# Mutating a nanobody against FhuR

The target is FhuR from Hyphomicrobiales: MHDLYGEGLLNALFAGLFDIGRPDGQRRRAPLSRRKLRLVTDYIDAHCLGKIRLADLAGLTGLSETATSHAFKAATGVPPHRWQMQARVRKIQAMMAHEQASLGDIAEATGFFDQAHLTRVFKSIVGLTPGAWMAAHRRQ

The starting binder is a nanobody (VHH): EVQLVESGGGLVQAGESLRLSCAASGSIEDFNMVGWYRQPPGKQREGVAAILIGDEIEYAESVKGRFAISKANAKNTVYLQMNSLRPEDTAVYYCKVGRGLTYYWGQGTQVTVSS

The predicted pose of the binder on its target:
């Protein structure tokens, strides 16, 4: 079903009818269009190893920084910085699968403090240590 | 290109404090990480403390509770406050910053802790 409030309301989850932004508050907020959401997530995924400023994301959405953060969380369920951390973990998983690099080398290449730090962040997002994840996925 | 200049190293007695400074030639707000690493005599370089994306701070277990990292964006300077120093903290201390996928290191400053 198409968005009834213009392109800003074509965002993934909220394309369903009129159930957008049902907070206790009074004011409606324009959700991200599907296209703008993809621009933002693609940008975060492409730059996940570096510093991402909320202002850069706002430039992509055409909204204020605050509105961008809120609209992103409404569309994805997480704030942009959490999405970035998840993207970094996906990058690490790809490196472990393809590059055969040690976890220490991967941590250094991806801007983590050290291997122990990478392991803690990885486990907090994936639920397994990098080693356990590799063991489970290599058998497939 | 980013240039980093460390200062504040020296010789101190065990139990004393030192404060290291690292002045950056560019805005430190652009860095995805700023941190301190050290190389003890005869050992490989190891992490000490860092401020990472989202202002997350990490410390090596051996320095938790004794060292504190901070930064002053207006001065483009990163600090390491080192309290309750031990002879095991003797090392060359290096500032490291990351911008994008590129990392920059300072020349290092010697810290020597005598018993």
């Amino acid at each position: 079903m198409h968005d009834l409030y213009g392109e800003g309301l074509l965002n993934a989850l909220f394309a369903g009818l009129f159930d957008i932004g049902r907070p206790d508050g009074q004011r409606r907020r324009a959700p991200l269009s599907r296209r703008k959401l993809r621009l933002v997530t693609d940008y975060i995924d492409a730059h996940c190893l570096g510093k991402i400023r909320l202002a850069d994301l706002a430039g992509l959405t055409g909204l204020s920084e605050t509105a961008t953060s809120h609209a992103f969380k409404a569309a994805t369920g997480v704030p942009p910085h959490r999405w970035q951390m998840q993207a970094r973990v996906r990058k690490i998983q790809a490196m472990m699968a393809h590059e055969q690099a040690s976890l220490g080398d991967i941590a250094e290449a991806t801007g983590f403090f050290d291997q122990a730090h990478l392991t803690r962040v990885f486990k907090s997002i994936v639920g397994l240590t990098p080693g356990a994840w590799m063991a489970a996925h290599r058998r497939q | 290109e980013v240039q980093l200049v460390e200062s504040g190293g020296g010789l101190v007695q065990a139990g004393e404090s030192l404060r290291l400074s690292c002045a950056a030639s560019g805005s430190i707000e652009d860095f995805n990480m700023v941190g301190w690493y050290r190389q003890p005599p005869g050992k490989q370089r190891e992490g000490v403390a860092a401020i990472l994306i989202g202002d997350e701070i990490e410390y090596a277990e051996s320095v938790k509770g004794r060292f504190a990292i901070s930064k002053a964006n207006a001065k483009n300077t990163v600090y390491l406050q080192m309290n309750s120093l031990r002879p095991e903290d003797t090392a060359v201390y290096y500032c490291k910053v990351g911008r994008g996928l590129t990392y920059y290191w300072g020349q290092g400053t010697q810290v020597t802790v005598s018993s």

The site combines two target loop segments, L49–R53 and G111–F113, with helical residues H81, Q84, M85, R88, E108–T110, H117 and R120. The nanobody's CDR1 faces the basic loop carrying K51 and R53, CDR2 runs from Q84 and R88 to F113, H117 and R120, and CDR3 reaches L49 and G111. Numbering is sequential along each chain, not by an antibody scheme.

All structures and binding effects here are computed, and none has been checked by experiment. Each mutant is compared with the baseline, the best design up to that point.

## E56R

Binder E56, in CDR2, hydrogen-bonds to target H117. With arginine in its place, the mutant ranks worse. The model yields no reliable pose, but the charge reversal plausibly costs that hydrogen bond and brings a cation near target R120.

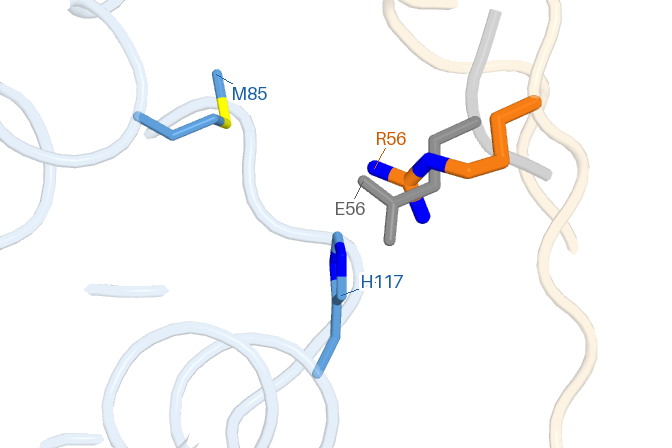
E56R beside target M85 and H117, with the old side chain gray, the new one orange and target residues blue. Each close-up shows one of several predicted models, with close polar atoms joined by dashes; the discussion ignores those that don't recur across predictions.

## E29D

E29 in CDR1 only grazes target K51 and R53. Shortening it to aspartate leaves the ranking essentially unchanged. D29 makes a backbone hydrogen bond to R53, with no evident benefit, and E29 stays.

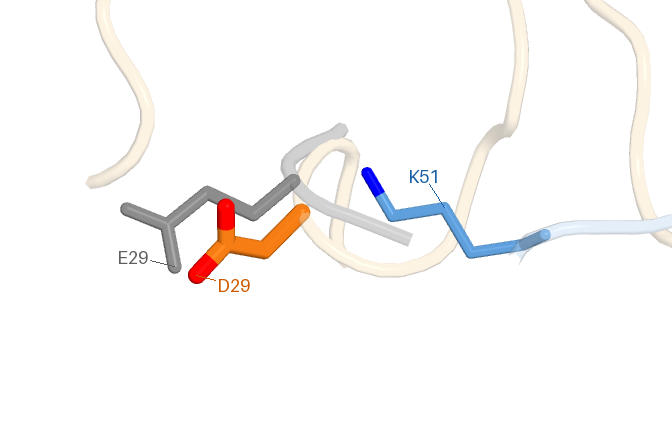
E29D with target K51.

## Y103F

Y103 in CDR3 rests against target G111 and hydrogen-bonds to its backbone. Phenylalanine keeps the ring without the hydroxyl, and ranks about the same. Its placement is uncertain, though the tie suggests that the hydroxyl contributes little. Tyrosine remains for now.

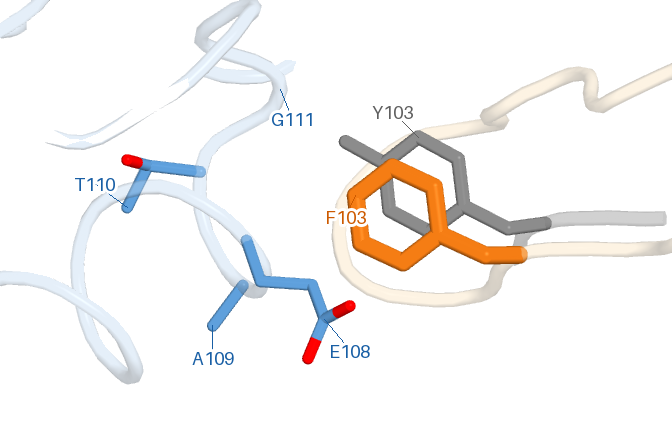
Y103F with target E108, A109, T110 and G111.

## F31K

F31 in CDR1 has only marginal contact with target K51. The lysine mutant is predicted to bind worse. There is no dependable pose to inspect, but a positive charge facing an already basic loop is a likely liability.

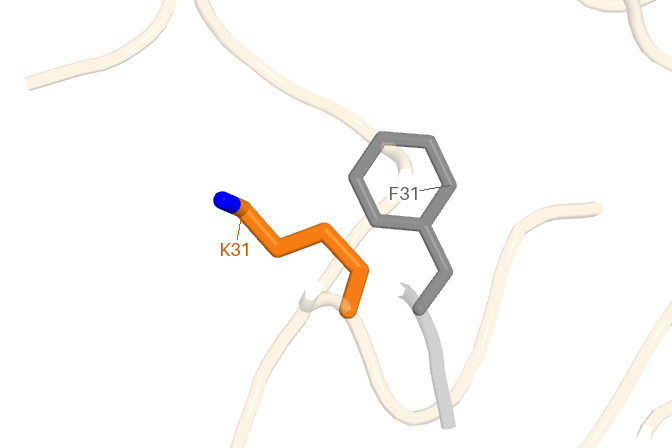
F31K, with no target residue close enough to be drawn.

## F31A

Here the same phenylalanine, at the fringe of target K51, is cut back to alanine. This ranks better and becomes the baseline. A31 still just brushes K51, and binder Y103 stops packing on target G111, so the contacts do not explain the gain. Perhaps CDR1 settles more easily with a small, neutral residue here.

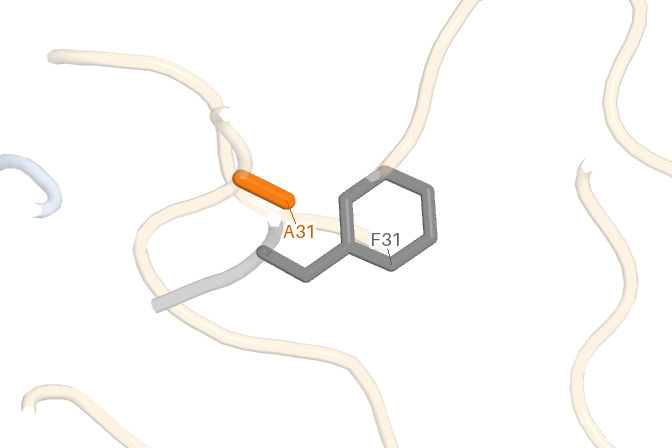
F31A, with no target residue near enough to show.

## Y103E

In the new baseline, binder Y103 hydrogen-bonds to the backbone of target E108 and G111 and packs against E108 and A109. Glutamate here ranks worse. Its pose is unresolved, but a carboxylate would probably be repelled by E108 and has no hydrogen to donate to backbone carbonyls.

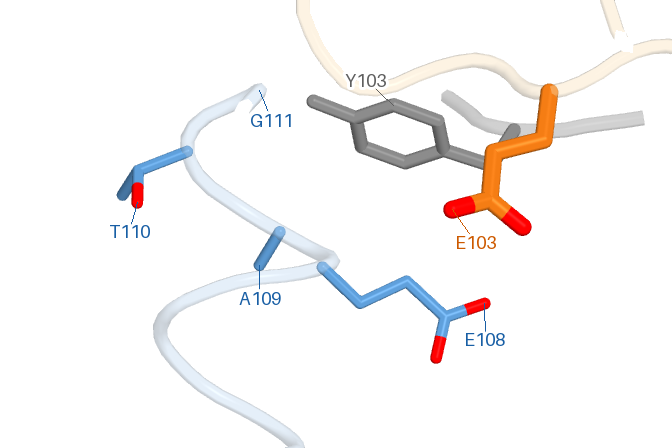
Y103E with target residues E108 through G111.

## Y103N

Asparagine now replaces the same tyrosine, which lies along target E108, A109 and G111. Predicted binding improves, and N103 joins A31 in the baseline.

N103 keeps a hydrogen bond to the E108 backbone, and neighbouring binder residues engage: framework R45 forms a salt bridge with E108, and K96 in CDR3 hydrogen-bonds to its backbone. A small, neutral amide may let these basic side chains approach. That would fit phenylalanine, still bulky, changing little and glutamate, with its charge, doing harm.

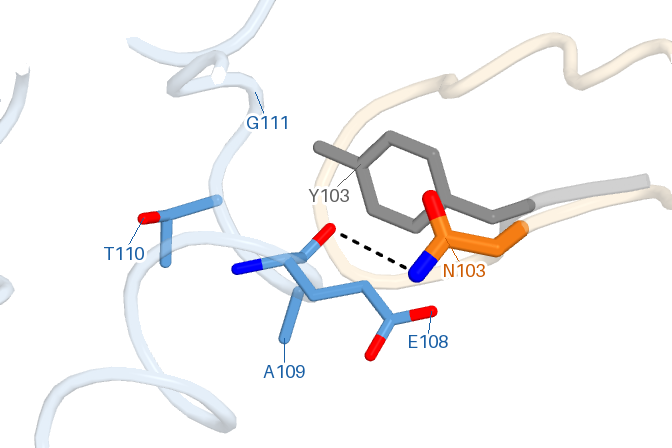
Y103N alongside target E108, A109, T110 and G111.

## D30E

D30 in CDR1 forms a salt bridge with target R53. Lengthening it to glutamate makes no appreciable difference to the ranking, so aspartate stays. E30 only skims target K51 and R53, and binder K71 comes close to the like-charged K51. A nearby negative charge may matter more than the exact geometry of the bridge.

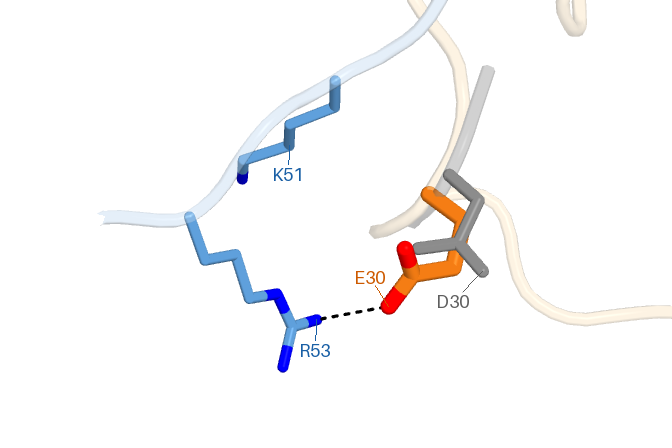
D30E with target K51 and R53.

## D30G

Glycine removes the side chain that pairs binder D30 with target R53. This mutant ranks worse. The salt bridge is gone, leaving a faint contact with target K51. Lost charge complementarity is the likely cause, and a more flexible CDR1 may contribute.

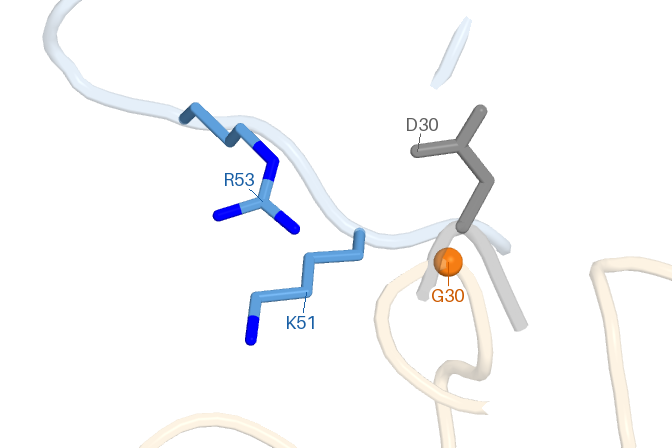
D30G next to target K51 and R53.

## G54Y

G54 in CDR2 has no persistent contact with the target. With tyrosine there, the design is predicted to bind far better, and Y54 is carried forward.

The ring packs on target H81 and Q84, and the residue also hydrogen-bonds to Q84. Tyrosine suits such a polar helical surface, offering both a flat face and a hydrogen-bonding group. The large gain probably comes from covering a patch that glycine left unused.

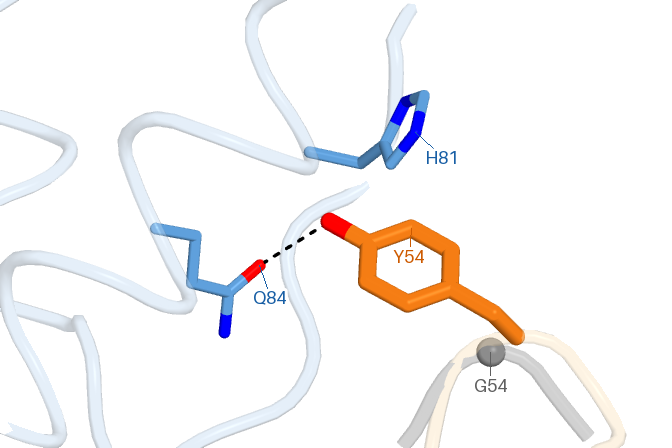
G54Y with target H81 and Q84.

## Y59F

Y59 in CDR2 sits at the edge of target F113, hardly in contact. Removing its hydroxyl gives a comparable ranking. F59 is just as peripheral, which suggests the hydroxyl does little at the interface. The baseline keeps tyrosine.

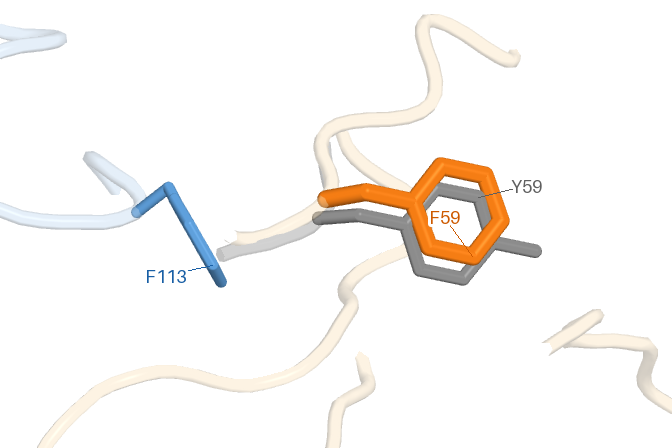
Y59F with target F113.

## D30P

By this stage binder D30 only lightly touches target K51 and R53. Proline in its place ranks worse. P30 has no lasting target contact, and binder E29 loses its backbone hydrogen bond to K51. Proline may distort the loop, but like glycine it also removes the acid, which seems useful even without a fixed salt bridge.

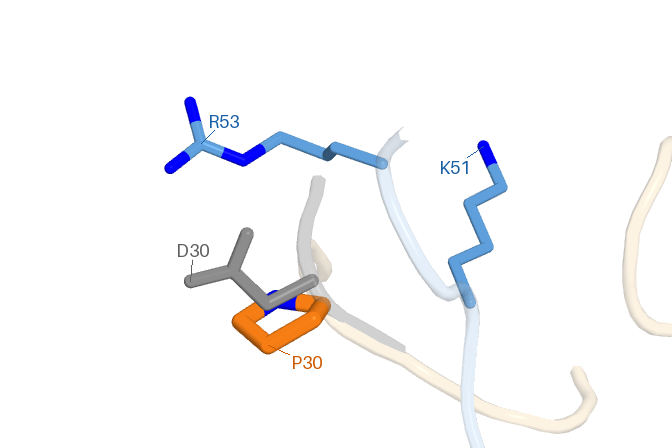
D30P near target K51 and R53.

## L101F

L101 in CDR3 packs against target L49. Enlarging it to phenylalanine gives worse predicted binding.

F101 touches both L49 and A109 of the target, but other contacts rearrange. Binder Y54 leaves target H81, packing instead on target Y5 and hydrogen-bonding to the backbone of target I52, while binder K96 loses its bond to the E108 backbone. The larger ring seems to shift the nanobody away from more valuable interactions.

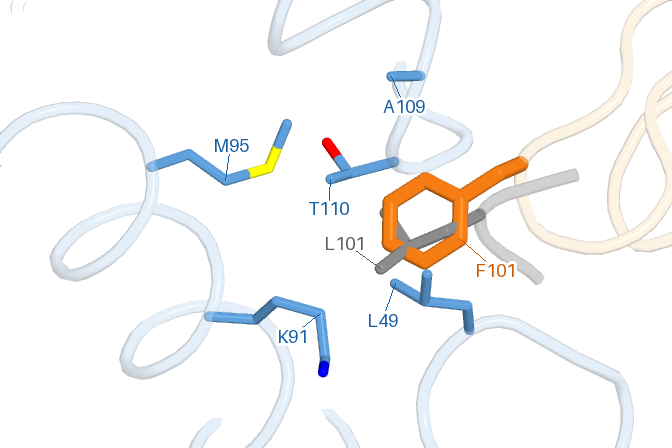
L101F with target L49, K91, M95, A109 and T110.

## I53Q

I53 in CDR2 packs on target M85 and R88. Glutamine, a polar replacement, ranks worse.

Q53 hydrogen-bonds to target Q84, R88 and the G50 backbone and packs on K51, while binder M33 and Y37 gain packing on target F113. However, binder R45 and K96 both lose their hold on target E108. The new bonds probably fail to repay that loss and the cost of stripping water from an amide.

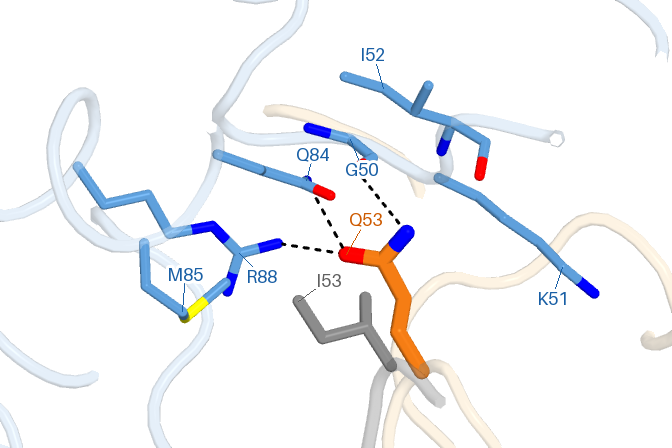
I53Q with target G50, K51, I52, Q84, M85 and R88.

## I53L

Leucine changes the branching of the same isoleucine that lies on target M85 and R88. The mutant ranks better and becomes the baseline. L53 packs on target K51 and R88, whose long aliphatic stems can support a nonpolar side chain. Together with the glutamine result, this suggests a preference for hydrophobic packing, with leucine's shape the closer fit.

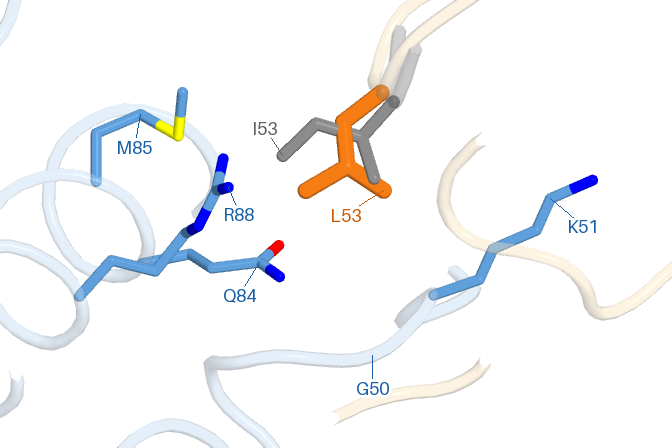
I53L with target G50, K51, Q84, M85 and R88.

## The final design

The best design overall carries F31A, I53L, G54Y and Y103N: EVQLVESGGGLVQAGESLRLSCAASGSIEDANMVGWYRQPPGKQREGVAAILLYDEIEYAESVKGRFAISKANAKNTVYLQMNSLRPEDTAVYYCKVGRGLTNYWGQGTQVTVSS

It ranks far better than the start, and its interface is modelled with confidence. In this complex, binder N103 hydrogen-bonds to the backbone of target A109 rather than E108, so its exact partner appears adaptable.

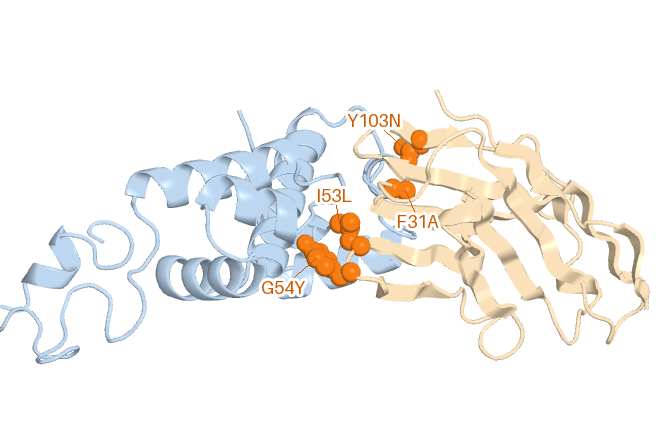
The final complex, with the target pale blue, the binder pale orange and side chains that differ from the start as orange spheres.

## What FhuR wants from a binder

The predictions favor a CDR2 that covers the helical surface: tyrosine at binder position 54 against target H81 and Q84, the largest single gain, and leucine at 53 against target K51 and R88. Around target E108 they favor a small, neutral amide at binder 103, with R45 and K96 making polar contacts and W105 packing alongside.

Other contacts persist from the start, though these positions were not varied. Binder Y37, A50 and E58 surround target F113, and E58 also packs on H117 and pairs with R120. Binder N32 hydrogen-bonds to the backbone of target L49, a residue on which binder L101 also packs.

Facing the target's basic loop, the models prefer an acid at binder 30 and alanine at 31. They disfavor positive charge at 31 or 56, glycine or proline at 30, glutamate at 103, glutamine at 53 and phenylalanine at 101. Extra local contacts are not predicted to help when they come at the expense of the grip on target E108 or H81.